The target is a two-component hybrid sensor and regulator from Sandaracinus amylolyticus, of which the sequence used here may be a single domain. Its binding site is a mostly helical surface with contributions from nearby loops. The binder is a 64-residue minibinder. All structures and binding outcomes below are computed predictions, not experimental measurements.

Target sequence: MQLEGITALVVDDHRDTLELAGMVLEWDGAHVLEAKSAEEALKLLDRNVVDVVVCDIYLPRLDGRAFVRELRRRHDQKREIPALAVSGDADPERVQLALDAGFDKFQAKPLDTDVLVEQVRRLVGR

Starting binder: SDERRAMLQALLPVMREEIQEAKRNGDDIDEVLEAARPDASKVFDDPDVVDAFLVAVGKHPAGQ

This is the structural model for those sequences.
Amino acid sequence: MQLEGITALVVDDHRDTLELAGMVLEWDGAHVLEAKSAEEALKLLDRNVVDVVVCDIYLPRLDGRAFVRELRRRHDQKREIPALAVSGDADPERVQLALDAGFDKFQAKPLDTDVLVEQVRRLVGR
Amino acid sequence: SDERRAMLQALLPVMREEIQEAKRNGDDIDEVLEAARPDASKVFDDPDVVDAFLVAVGKHPAGQ
Repeated sequence: MQLEGITALVVDDHRDTLELAGMVLEWDGAHVLEAKSAEEALKLLDRNVVDVVVCDIYLPRLDGRAFVRELRRRHDQKREIPALAVSGDADPERVQLALDAGFDKFQAKPLDTDVLVEQVRRLVGR
Repeated sequence: SDERRAMLQALLPVMREEIQEAKRNGDDIDEVLEAARPDASKVFDDPDVVDAFLVAVGKHPAGQ
């Protein structure tokens, strides 16, 4: 299992995508925490070990860019957690805005599950 | 979420066995995956997610 011992936080208000991404990462050995909002994700980060974040850019209230800015503003080691942005909008300008906000990588929807696993693996140094 | 996860947990072992049987018999795996589409569409509402799920199961039928 390529992700054994890794805890991934998946953040998406779209239930189907959240469940698919979580299932695929779990198949490769990850422990998956799921959040349907940035607010829930921030609470999970406070209470859990998290090695990688997979976060949709378009979220209700606090969007994915606001989420990753909050992550990067932390005063603990968690501010360095690698973060993968996911979005249905792959316009290069939108991709750059996500990277500027603090995401390390970007993946377009609909998710290619092999690409998802590979990007998460690389982000966590496997 | 719980109901859908239960449906998914029930669906995966059946799909896995059918795919393994097709591999043993030299049958077309894509036909097995397409036959599962109606059941997968009960689990996932988004057809793009259904497509990605079927591709993922076809490549990793035991979850690996």

The site combines the hydrophobic target residues Leu20, Met23, Val24 and Trp27 with a polar stretch from His14 to Glu19 and a segment from Pro110 to Asp114. The starting binder meets it through helix 1, helix 3 and the loop at positions 44 to 46. Each candidate mutates the best design so far, and its mutations are carried forward only if predicted binding improves.

For Leu8Met/Ala52Gly/Phe53Leu, the prediction is greatly impaired binding. In helix 3, Phe53 rests against target Leu20 and Met23, whereas the smaller leucine only grazes Leu20. Met8 still meets target Met23, and Gly52 gives up marginal contacts. Poorer hydrophobic coverage is a plausible cause, although the three mutations are not separated.

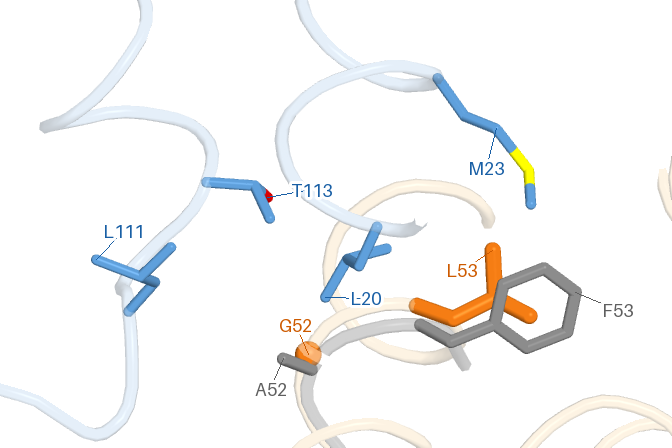
Phe53Leu and Ala52Gly, with old side chains in gray, new ones in orange, and target Leu20, Met23, Leu111 and Thr113 in blue. Throughout, dashed lines are the polar contacts of just the one model drawn; the text goes by what most predictions agree on, which may be fewer bonds.

Swapped into the starting design, Val49Lys/Gly63Glu sharply impairs predicted binding. Val49 in helix 3 lies against target Asp16 and Leu20, while Gly63 only brushes target Trp27. The candidate cannot be placed reliably on the target, perhaps because a long, charged lysine fits poorly where valine sat.

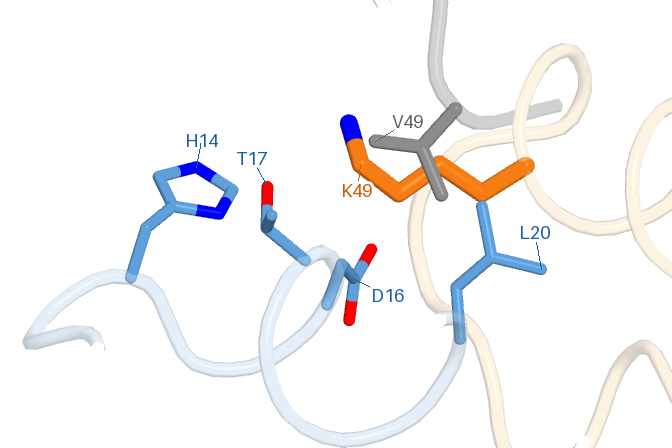
Val49Lys with target His14, Asp16, Thr17 and Leu20.

Asp46Ser/Asp48Tyr is predicted to make the design a looser binder. Loop residue Asp46 hydrogen-bonds to target His14 and nestles against His14 and Asp16, but serine keeps only a backbone hydrogen bond to Asp16. Position 48 touches target Pro110 with either side chain, so the lost loop contacts are the likelier explanation.

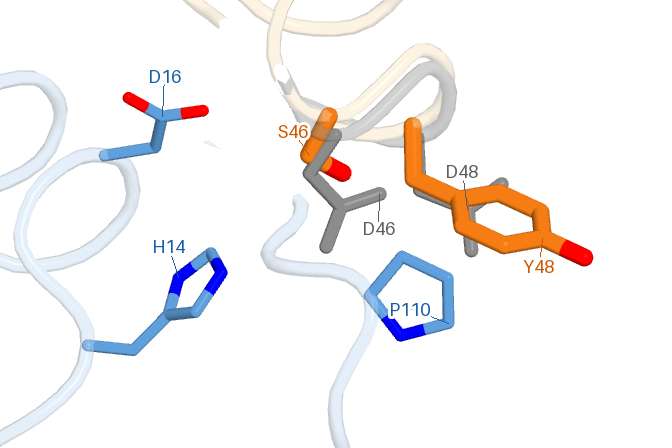
Asp46Ser and Asp48Tyr with target His14, Asp16 and Pro110.

Against the starting design, the Arg5Tyr/Val49Thr candidate is predicted to bind more weakly. Tyr5 in helix 1 forfeits a salt bridge to target Glu34. Thr49 retains valine's contacts but brings a polar group near target Leu20, and binder Asp46 loses its hold on target His14. Any of these changes could contribute.

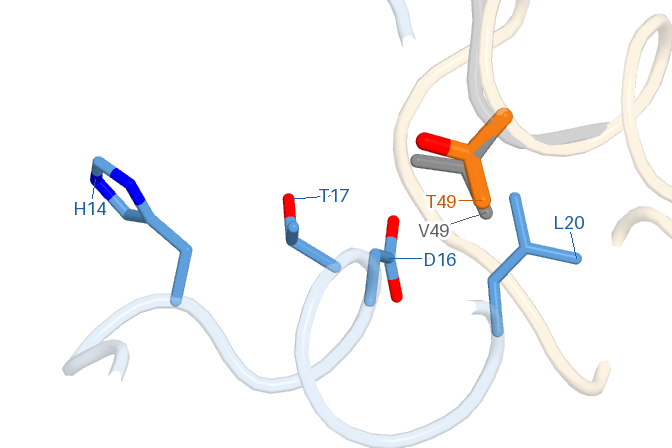
Val49Thr with target His14, Asp16, Thr17 and Leu20.

When Pro13Ala/Gln64Trp is introduced, predicted binding improves, and this candidate becomes the best design so far. Gln64 lightly touches target Asp28, but neither new residue contacts the target steadily, so contacts do not explain the gain. Removing a proline may stabilize helix 1.

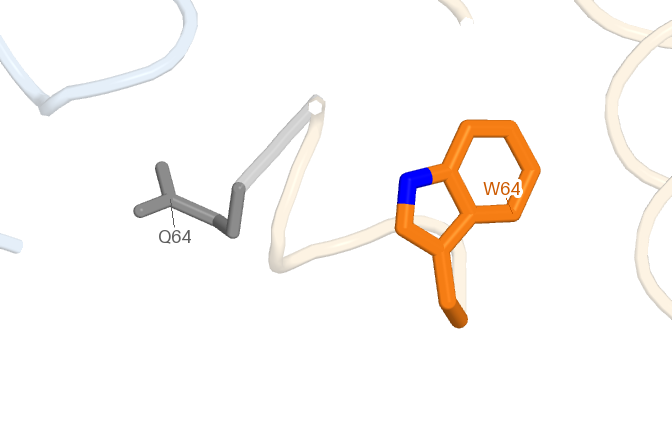
Gln64Trp, with the old binder laid onto the new pose and no target residue near enough to draw.

For Lys42Arg, the computed result is essentially unaltered binding. Both side chains are positive, and neither engages the target steadily from this helix 2 position. Lysine stays.

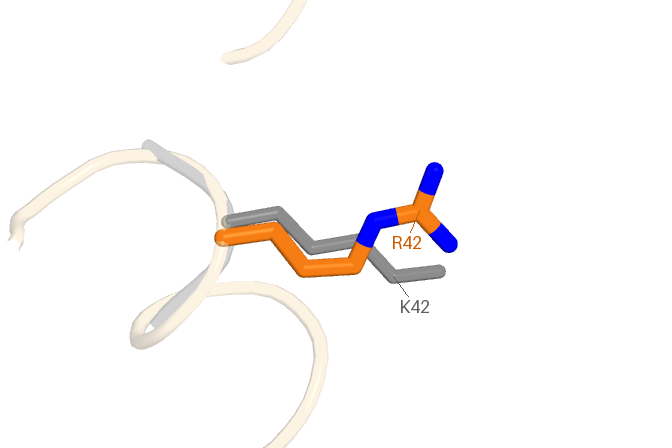
Lys42Arg, with no target residue near enough to draw.

Added to the best design so far, Pro61Phe boosts predicted binding and is carried forward. Neither residue makes lasting target contact from this position late in helix 3. Elsewhere, binder Leu12 and Lys59 gain packing against target Met23 and Asp114 respectively, while binder Val57 loosens from target Trp27. The effect appears indirect, possibly through a more regular helix without proline.

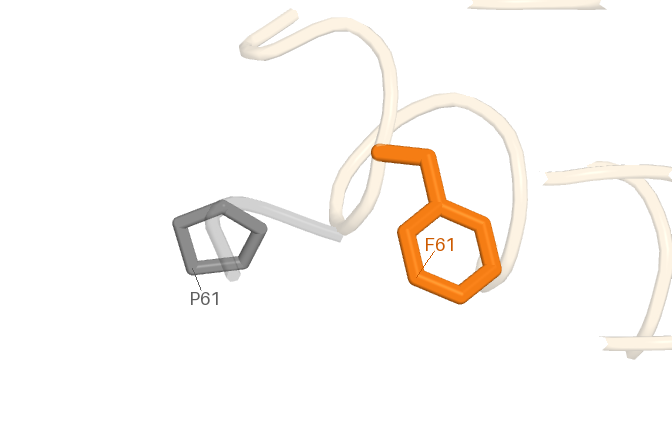
Pro61Phe, with the old binder laid onto the new pose and no target residue near enough to draw.

Phe44Arg is expected to make the design a far looser binder. The loop phenylalanine leans on target Asp16, and with arginine no dependable bound arrangement emerges. Although a positive charge might seem to suit that aspartate, the aromatic ring may be needed to shape the loop.

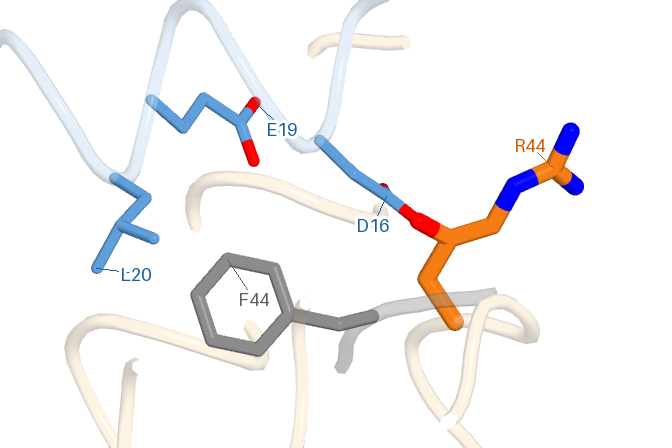
Phe44Arg with target Asp16, Glu19 and Leu20.

The Arg4Glu candidate and the best design so far are predicted to bind about equally. Arg4 in helix 1 forms a salt bridge with target Asp16 but sits beside the like-charged target Arg15. Glutamate pairs with Arg15 instead, apparently an even trade. Arginine stays.

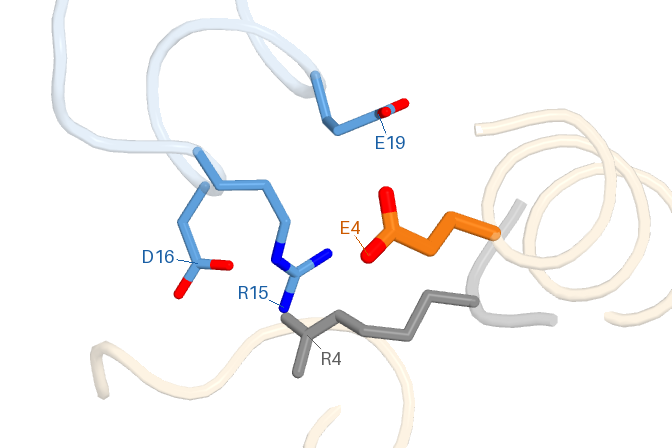
Arg4Glu with target Arg15, Asp16 and Glu19.

When Phe44Asp/Ala56Gly is introduced, predicted binding is greatly weakened. The mutations remove the ring that meets target Asp16 and the helix 3 methyl group that meets target Thr113, and the bound position becomes uncertain. This resembles Phe44Arg and suggests that neither charge can replace the ring, though Gly56 may share the blame.

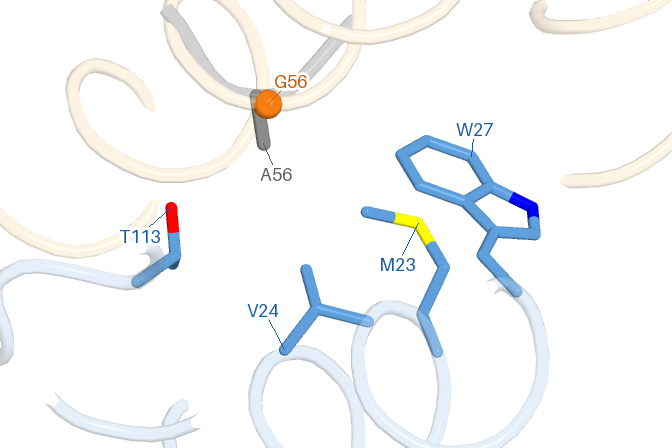
Ala56Gly, with the candidate laid onto the earlier design's pose, beside target Met23, Val24, Trp27 and Thr113.

For Ala52Gly alone, modelled binding is about unaltered, and alanine stays. Both residues only skim target Leu20 and Thr113. The earlier large loss with Leu8Met/Ala52Gly/Phe53Leu therefore more probably involves the other two mutations, although the background design differs.

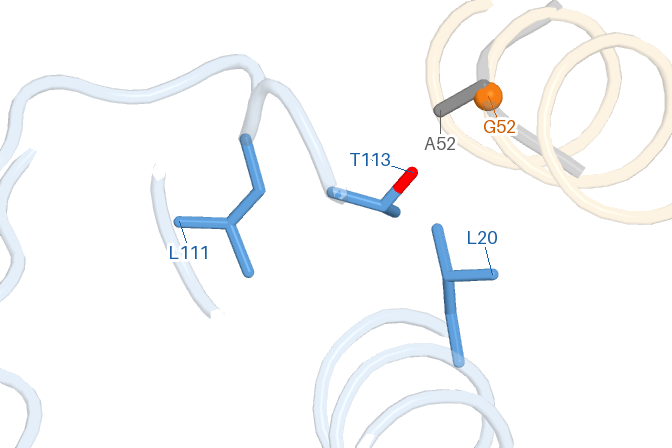
Ala52Gly with target Leu20, Leu111 and Thr113.

Swapped into the best design so far, Val43Ile/Ala56Val impairs predicted binding. Position 43 in helix 2 remains in marginal contact with target Asp16. Val56 reaches target Val24 and Trp27 as well as Thr113, but binder Leu12 loses its packing with target Met23. The branched side chain may displace the binder or suit the helix less well.

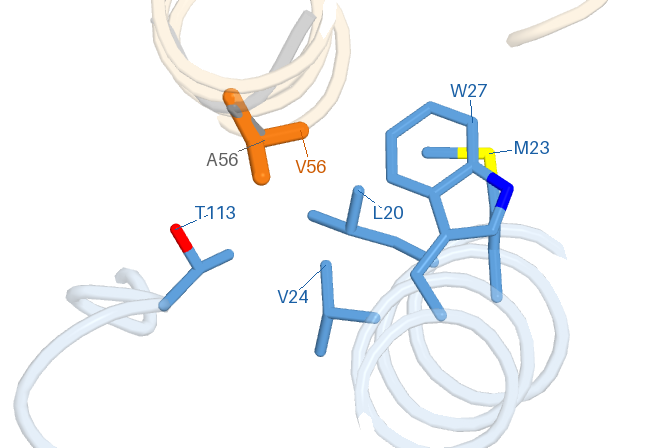
Ala56Val with target Leu20, Met23, Val24, Trp27 and Thr113.

Arg5Asn/Ala56Met is predicted to give a looser binder. Asn5 loses the salt bridge to target Glu34. Met56 spreads across target Leu20, Met23, Val24, Trp27 and Thr113, yet binder Leu12 again parts from target Met23. Crowding at position 56, the missing charge pair or both may outweigh the added contact.

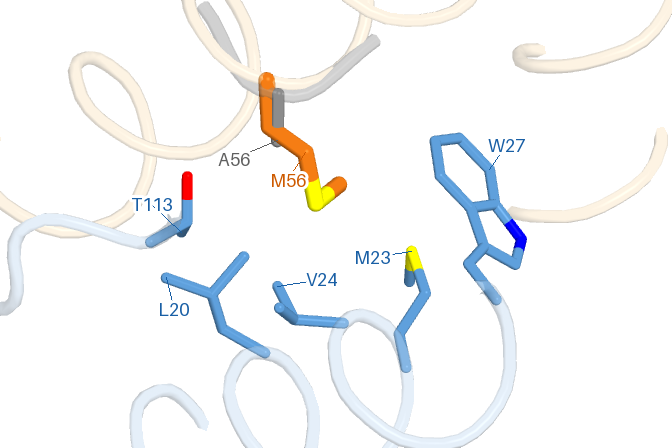
Ala56Met with target Leu20, Met23, Val24, Trp27 and Thr113.

Relative to the best design so far, the Leu12Phe/Asp45Lys candidate is computed to bind much more weakly. Phe12 in helix 1 keeps target Trp27 but loses Met23. In the loop, Lys45 preserves the backbone hydrogen bond to target Asp16 and removes a like-charge pairing, while binder Phe53 and Ala56 gain packing. These contacts do not account for so large a loss.

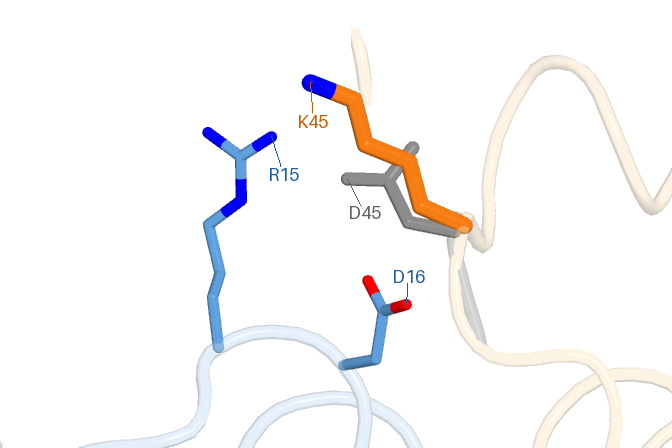
Asp45Lys with target Arg15 and Asp16.

When Ala56Gly is introduced alone, predicted binding is weakened. Alanine sits against target Thr113, whereas glycine scarcely reaches Thr113 or Trp27. New contacts elsewhere, including a salt bridge from binder Lys59 to target Asp112, do not compensate. The methyl group probably supplies both fit and helix stability.

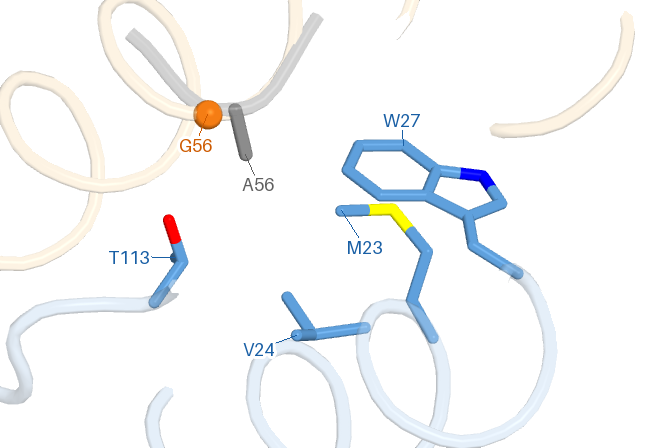
Ala56Gly with target Met23, Val24, Trp27 and Thr113.

For Val57Ala/Gly63Ser/Trp64Gln, the prediction is improved binding, and all three mutations are kept. Position 57 grazes target Trp27 before and after, and positions 63 and 64 remain without steady contact. Binder Arg4 gains a salt bridge to target Glu19, but so it does in several weaker candidates, and binder Lys59 loses packing with target Asp114. Contacts leave the gain unexplained, though alanine and serine may favor helix 3 more than valine and glycine do.

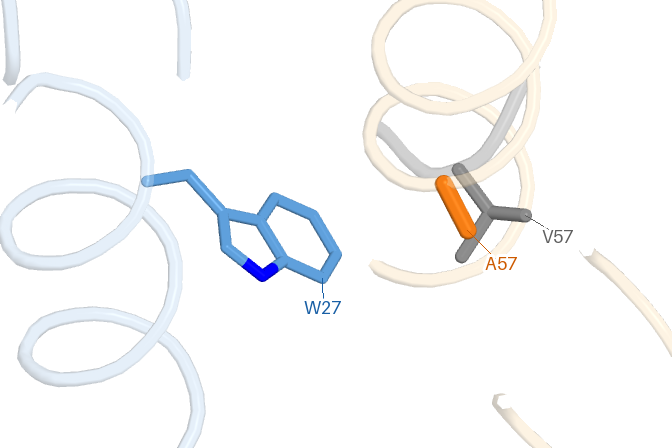
Val57Ala with target Trp27.

This candidate is the best design overall, with far better predicted binding than the start and a confidently modelled interface. With Gln64 restored, its net mutations are Pro13Ala/Val57Ala/Pro61Phe/Gly63Ser.

Final binder: SDERRAMLQALLAVMREEIQEAKRNGDDIDEVLEAARPDASKVFDDPDVVDAFLVAAGKHFASQ

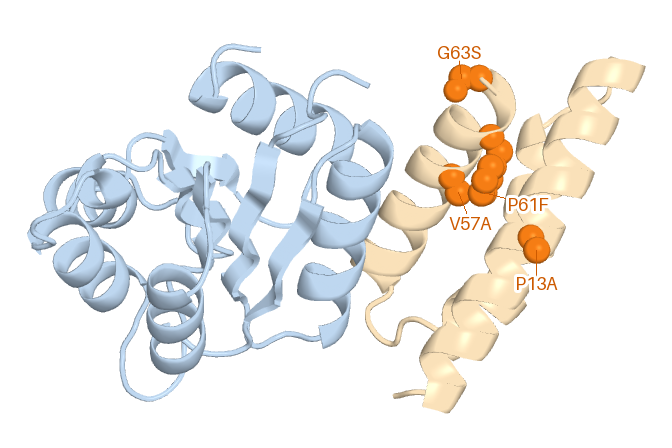
The final complex, with the target in pale blue, the binder in pale orange and side chains that differ from the start as orange spheres.

For this target, the predictions favor a binder that covers the hydrophobic patch, with Leu8 and Phe53 on target Met23, Leu12 and His60 on target Trp27, and a compact, nonpolar Val49 on target Leu20. At the polar end, they favor an aromatic Phe44, Asp46 against target His14, and loop backbone hydrogen bonds to target Asp16. Binder Lys59 supplies a positive partner for target Asp114, while position 4 accepts arginine or glutamate. Alanine is preferred at position 56, where glycine does worse and larger residues appear only in weaker double mutants. The predictions argue against charge at position 44 and, less directly, against polar residues at 49, a smaller residue at 53 and the Leu12Phe/Asp45Lys pair. The predicted gains come from preserving the main contacts while changing peripheral positions, including replacing prolines within helices.